# Fitting a minibinder to the surface of XisI

The surface that this minibinder covered on XisI, a bacterial protein, lies mostly along one helix. An exposed phenylalanine and two alanines form a nonpolar patch there, bordered by polar side chains, and a nearby loop adds a pair of glutamates. The 83-residue binder laid its beta sheet across the helix and reached the loop with a helix of its own.

Target sequence: MEEVSRLRNIIEKVLREHAEFYRAANAQHSDENMVEVVFDREGDHYVLFNIAWEGYQRTHYTVVHLDIIGGKIWIQKDSTEEGVATDLEKYGVPKDKIVLAFKSPALRKYTEYAAA

Starting binder: GLEPYVSQLDIITRSPKLKEEIRSAVRSALKKAETEEELIEALKEILRGVSLDSVIAVRIGNDIIVVAKKGDKVTAKTYRLSQ

Backbone model:
């Protein structure tokens, strides 16, 4: 199996598990809350987002956004409490294949993850 | 306790102040509970003590425990993640 193909499968599994979690939490809340995943395997963009109505206000925000760039997983956004990087590591993604892209490049060198 | 095994936690309520109060109580319950059954009962008690509709969701391993208060009713449900 190609290494990039393995990363794609891991990403999709992790994001689907997070989606199941938020859907379970929302099942007890309101009928207008939706949790969606969008996977673009051709461009390697993987997004988990939340859509809801709060009265007359439409809420739409990205919970997690992952890209594969140069054979590494770039975490562009991560609003999870426990952090999505640790989930990726649990499925065997090594730290040097993970970029905390939500951190400025200058600050990435102080992490155990890849700078780029 | 169960706290080291928690991989996801969320608290849904309309008041940010109440959310922080519930989070603190949930973290304490996670430290004390030795089983998921004990945790569920502790989470129910937490929500019986709040005035607003609220939801606590906790993931431990492949179990997602959801405890909710709607009006005067407090319910709990456990979901299993898909394999």
């Amino acid at each position: 199996m190609e290494e990039v193909s393995r990363l794609r499968n891991i990403i999709e599994k992790v994001l689907r598990e997070h989606a199941e979690f938020y859907r379970a939490a929302n099942a007890q809340h309101s009928d207008e809350n939706m949790v969606e995943v969008v996977f673009d395997r051709e461009g390697d963009h993987y997004v988990l987002f939340n859509i809801a109505w709060e009265g007359y206000q439409r809420t739409h925000y990205t919970v997690v956004h992952l890209d594969i760039i140069g054979g590494k997983i770039w975490i562009q956004k991560d609003s999870t409490e426990e952090g999505v990087a640790t989930d990726l590591e649990k499925y065997g993604v090594p730290k040097d294949k993970i970029v905390l892209a939500f951190k400025s490049p200058a600050l990435r060198k102080y992490t155990e993850y890849a700078a780029a | 306790g169960l706290e080291p095994y928690v991989s996801q936690l969320d608290i849904i309520t309309r008041s940010p102040k109440l959310k922080e109060e519930i989070r603190s109580a949930v973290r304490s319950a996670l430290k004390k509970a030795e089983t998921e059954e004990e945790l569920i009962e502790a989470l129910k008690e937490i929500l019986r003590g709040v005035s607003l509709d609220s939801v606590i969701a906790v993931r431990i391993g492949n179990d997602i425990i959801v405890v909710a208060k709607k009006g005067d009713k407090v319910t709990a449900k456990t979901y299993r993640l898909s394999q």

Every structure and binding outcome here was computed, not measured. Each candidate was made from the working design, meaning the best one up to that point. Mutations always refer to the binder, and target residues are identified as such.

1. I12M/A57K changed two sheet residues: I12 rested on target A25, and A57 on target F21 and A25. The pair was predicted to be very harmful, and no reliable binding pose emerged. A long, charged lysine may fit poorly against this nonpolar patch, although the methionine could share the blame.

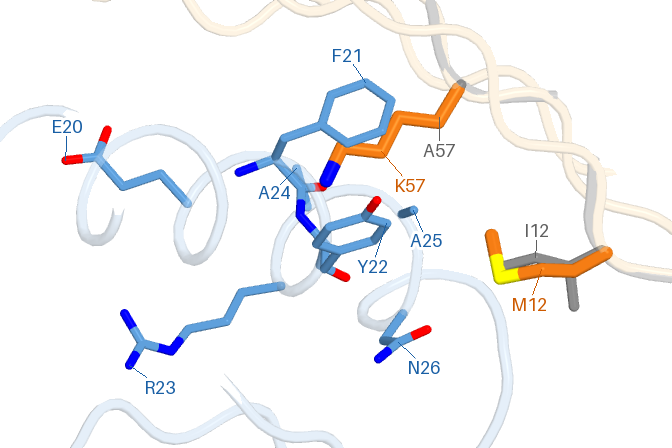
I12M/A57K laid onto the earlier pose near target F21 and A25, with old side chains in gray, new ones in orange and target residues in blue. Throughout, dashed lines are the polar contacts of just the one model drawn; only those that persist from model to model count as bonds in the text.

2. K70Q removed the charge from a third-strand lysine that only grazed target Q28. It was predicted to be harmless but no improvement, and it was not kept. The glutamine made no lasting contact, suggesting that this position contributed little.

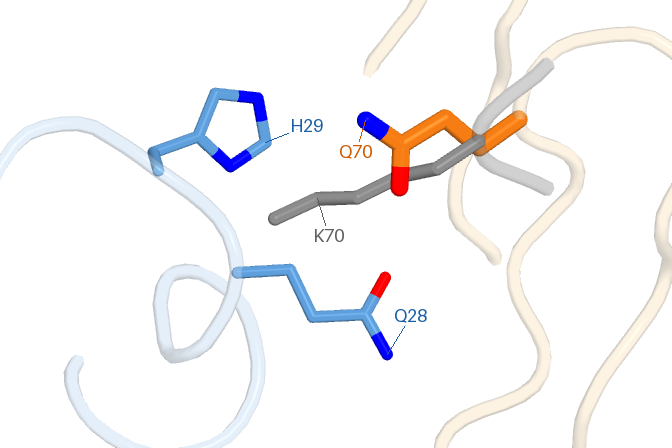
K70Q beside target Q28 and H29.

3. A68I enlarged an alanine on the same strand that sat against target Q28. The prediction was that this would be harmful. The binder could no longer be placed with confidence, perhaps because a branched side chain needed more room than was available.

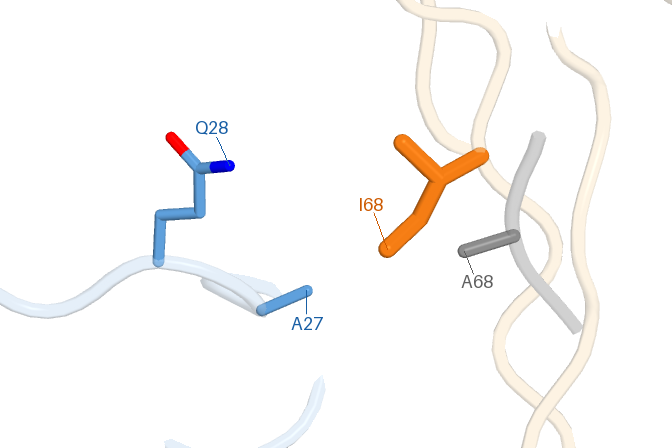
A68I with target A27 and Q28.

4. Y79W swapped aromatic rings on the fourth strand, where the tyrosine lay on target A24. This was also predicted to be harmful. Tryptophan still touched the same alanine, so the contacts did not explain the loss.

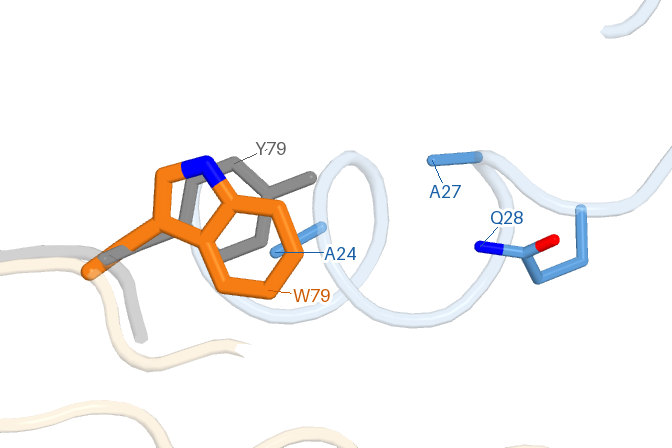
Y79W near target A24, A27 and Q28.

5. I64Y/S82H replaced a third-strand isoleucine touching target F21 and a loop serine that hydrogen-bonded to target E20, partly through the backbone. Together they were predicted to be very harmful, leaving no trustworthy pose. Crowding at the phenylalanine or disruption of the serine's bonds could each have been responsible.

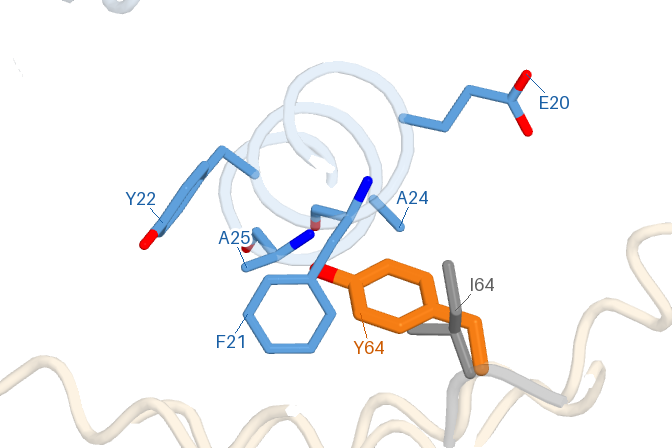
I64Y laid onto the earlier pose, with target E20, F21 and A24.

6. Q83R altered the binder's last residue, which brushed target K13. The mutation was predicted to be harmful. The arginine found no stable partner and the binder adopted a different pose, a shift that the faint original contact did not explain.

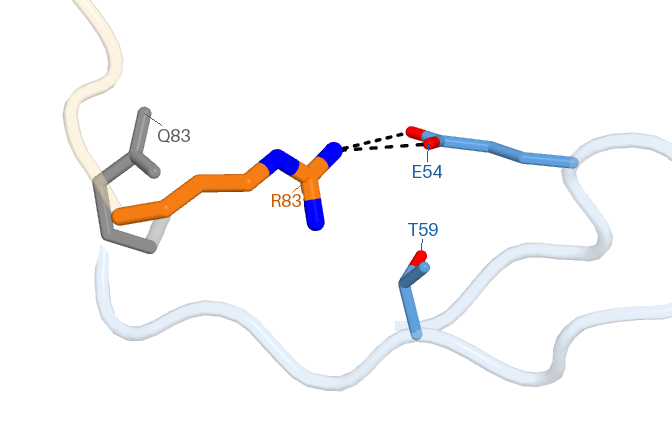
Q83R with target E54 and T59, the old binder laid onto the new pose.

7. I12V/V58M shortened the isoleucine on target A25 and lengthened a second-strand valine that scarcely reached target F21. This candidate came out as very harmful in the prediction, with no dependable placement. Valine may have weakened the packing, or methionine may have disturbed the sheet.

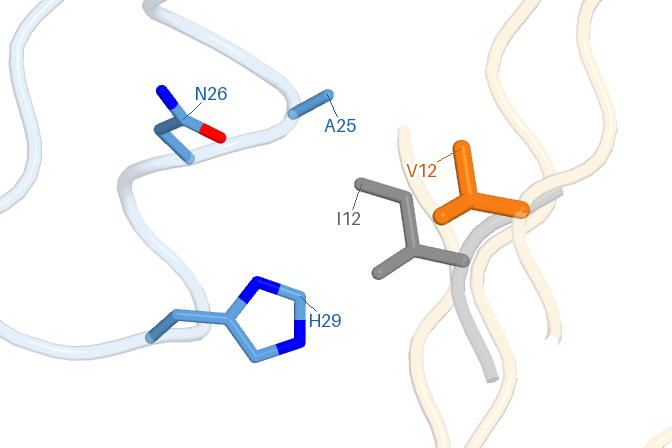
I12V near target A25, N26 and H29.

8. Q8D/V66A changed a first-strand glutamine, which hydrogen-bonded to target H18 and lay against both it and target F21, along with a valine covering target A24 and A25. The combination was predicted to be very harmful, and the pose became uncertain. Added negative charge near an acidic surface and lost nonpolar cover were both plausible causes.

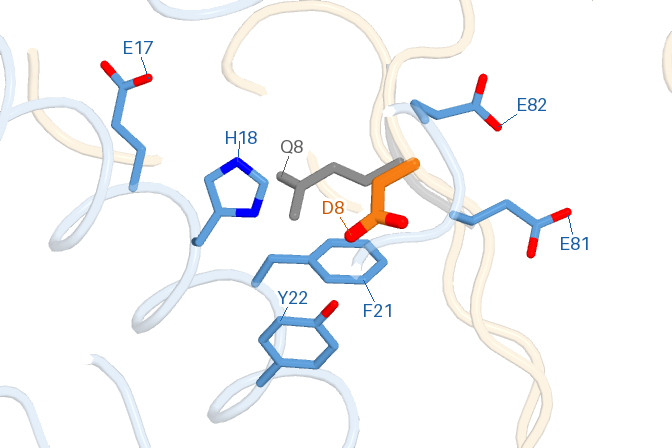
Q8D laid onto the earlier pose among target E17, H18, F21 and E82.

9. Q8N, still made on the starting binder, shortened that same glutamine beside target H18 and F21 by one carbon. It was predicted to be helpful and became the working design. Asparagine kept the hydrogen bond to target H18 and the contact with target F21, while binder V6 gained a contact with target E82. The shorter amide may have let this end of the binder settle closer.

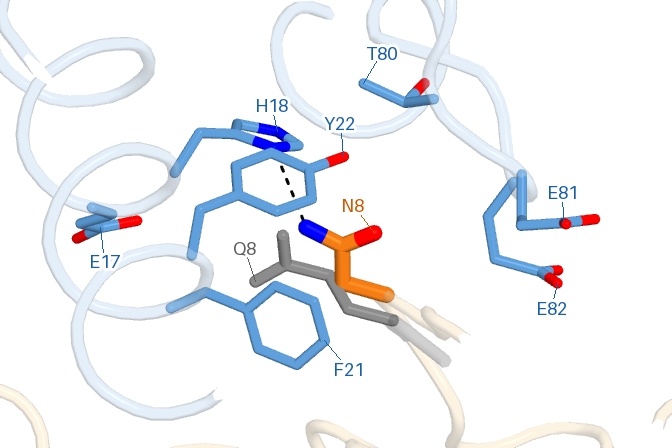
Q8N with target H18, F21 and E82.

10. D10L put leucine in place of a first-strand aspartate that now lay against target F21 and Y22. This too was predicted to be helpful, and it was carried forward with Q8N. Leucine touched the same rings, and target Q28 gained packing from binder V66 and a hydrogen bond from binder Y79. A hydrocarbon probably suited the aromatic surface better than a carboxylate, which is costly to shield from water.

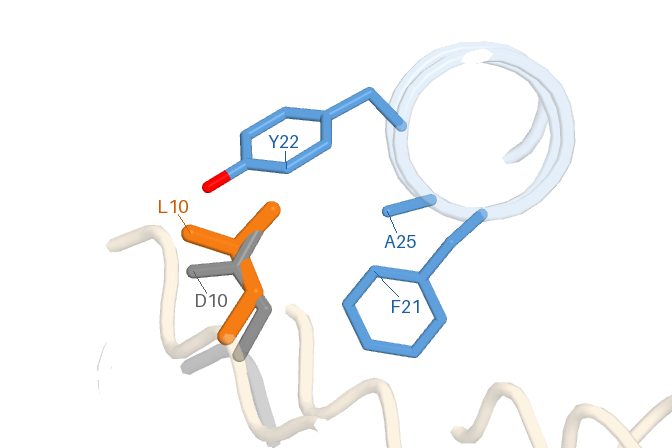
D10L beside target F21, Y22 and A25.

11. R27Q neutralized a helix arginine that formed salt bridges with target E81 and E82. The predicted effect was harmful. Glutamine made no consistent contact, and binder L9 lost its contact with target E81. Binder K19 picked up a salt bridge to that glutamate, which apparently did not make up for the arginine.

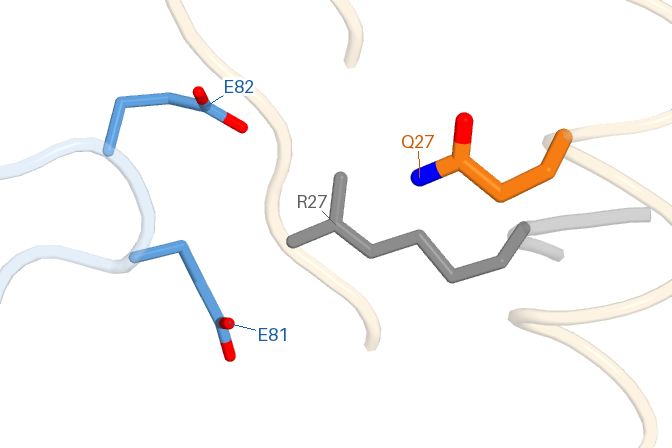
R27Q with target E81 and E82.

12. L81A/Q83F trimmed a loop leucine lying on target E17 and E20 and replaced the terminal glutamine that grazed target K13. The two were predicted to be very harmful. Phenylalanine reached target E17, but alanine hardly met target E20. Binder R59 lost its salt bridge to target E17, binder R27 lost its bridge to target E81, and binder I12 left target H29. The interface seemed to have loosened widely, though neither mutation could be singled out.

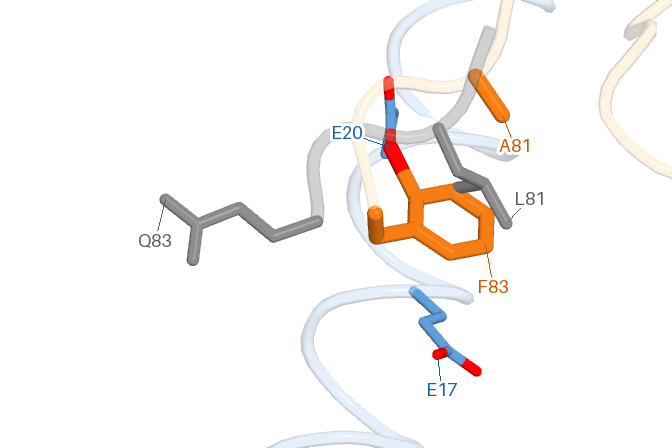
L81A/Q83F near target E17 and E20.

13. L10I exchanged the leucine on target F21 and Y22 for its isomer. Small as it was, the change was predicted to be very harmful. Isoleucine touched both rings, so the contacts offered no explanation. Its branch sits closer to the backbone and may have fitted them less well.

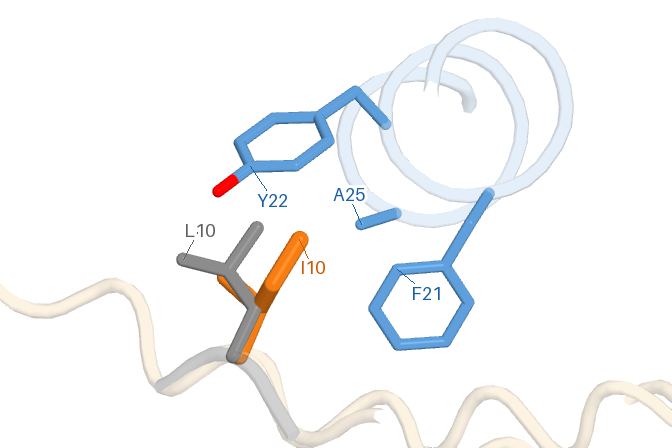
L10I beside target F21, Y22 and A25.

14. L81R placed a positive charge where leucine had lain along target E17 and E20. It was predicted to be very harmful. The arginine packed against target E17 and formed a salt bridge with it, but binder R59 lost its own bridge to that residue and binder S82 lost a hydrogen bond to target E20. The new charge probably competed for a partner that was already taken.

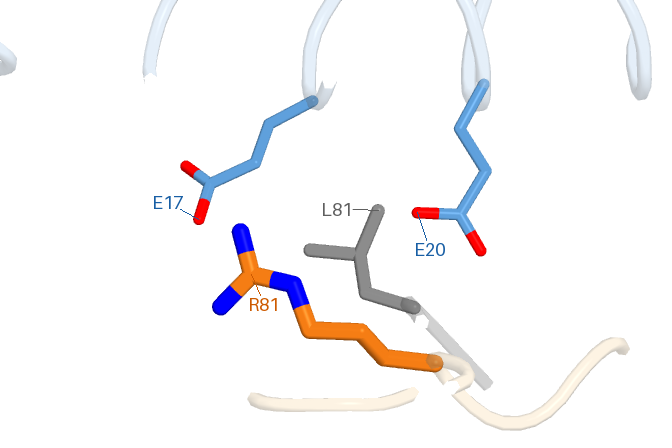
L81R with target E17 and E20.

15. A57M lengthened the second-strand alanine facing target F21 and A25. The result was predicted to be very harmful, with no convincing pose. Methionine is nonpolar, so size was the likely problem, a reading also consistent with the earlier candidate that carried lysine here.

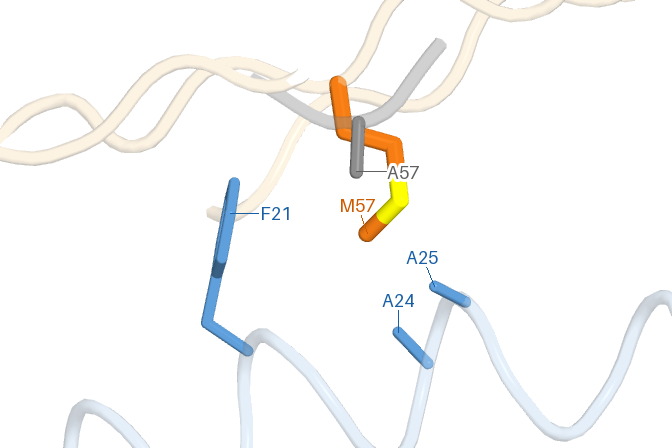
A57M near target F21, A24 and A25.

16. N8R/E20A replaced the asparagine contacting target H18 and F21, together with a binder helix glutamate that had no regular target contact. This pair was predicted to be very harmful. Arginine kept both partners and added salt bridges to target E17 and D87, binder I64 gained target A24, and the new alanine stayed out of contact. However, the bridges from binder R59 to target E17 and from binder R27 to target E81 disappeared, as did the contact of binder I12 with target H29. Competition for target E17 may have recurred, although an effect of E20A could not be excluded.

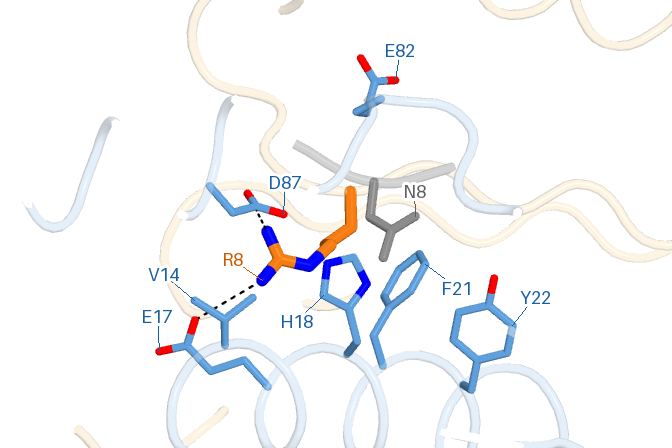
N8R among target E17, H18, F21 and D87.

17. K17R exchanged one positive side chain for another at a binder helix position with no persistent target contact. Predicted to be harmless, it left the working design unchanged. Arginine did not engage the target either, which probably explains the neutral result.

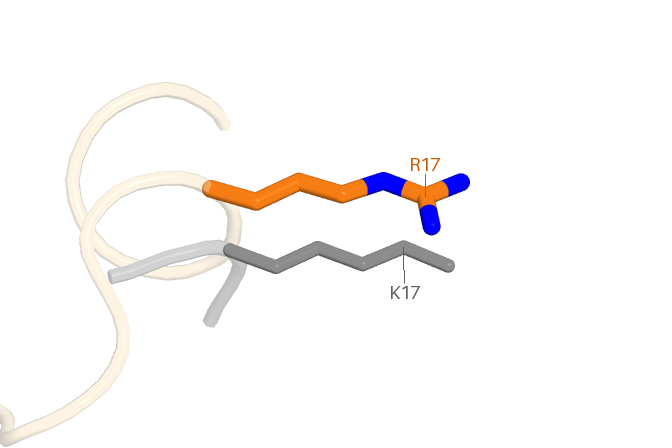
K17R, with no target residue close enough to be drawn.

18. S7A/N8M changed a first-strand serine that skimmed target E82 and D87 and the neighboring asparagine, which hydrogen-bonded to target H18 and touched target F21. The pair was predicted to be helpful, and both mutations were kept. Alanine skimmed the same acidic residues, while methionine gave up the hydrogen bond and lay across target E17, H18 and F21. Broader packing may have outweighed the lost bond, but neither mutation was tested alone.

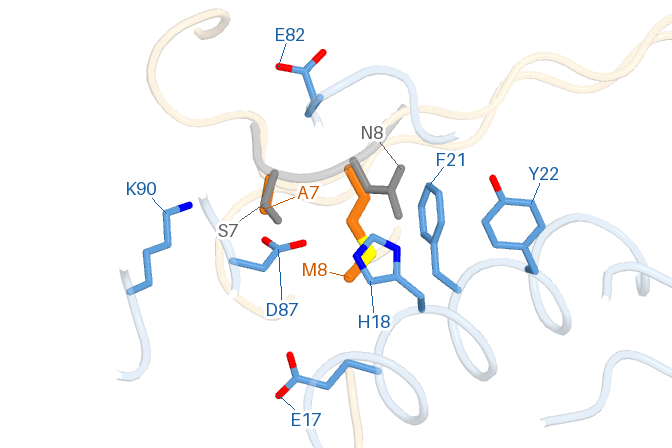
S7A/N8M with target E17, H18, F21, E82 and D87.

The best design was candidate 18, which differed from the start by S7A/Q8M/D10L. It was predicted to be a far better binder than the starting design, and its interface was modelled with confidence.

Final binder: GLEPYVAMLLIITRSPKLKEEIRSAVRSALKKAETEEELIEALKEILRGVSLDSVIAVRIGNDIIVVAKKGDKVTAKTYRLSQ

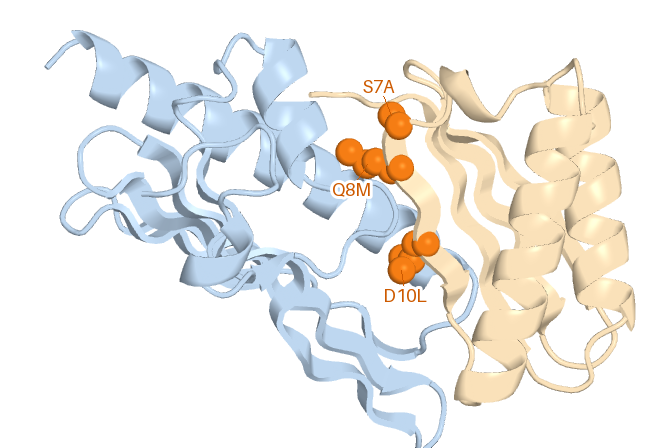
The whole final complex, with the target in pale blue, the binder in pale orange and side chains that differ from the start as orange spheres.

The predictions favored a close, largely nonpolar fit around target F21, Y22, A24 and A25. On the binder, that meant leucine at position 10 in preference to aspartate or isoleucine, a small alanine at 57, and an uncharged residue at 8, either asparagine or, better still, methionine paired with alanine at 7. Binder I12, I64 and V66 completed the cover, although they were only ever mutated alongside other residues. Toward target Q28, alanine at binder position 68 and tyrosine at 79 were preferred to the larger replacements tried.

Around that patch, the predictions favored keeping the polar partners of the target's glutamates: binder R59 for target E17, binder S82 for target E20, and binder R27 for the acidic loop, where binder R23 also paired with target E81 in the final model. Leucine at binder position 81 was preferred to arginine. The changes to avoid were extra bulk at the sheet's interface alanines, negative charge against the aromatic rings, and new arginines near target E17 whose salt bridges came at the expense of existing ones.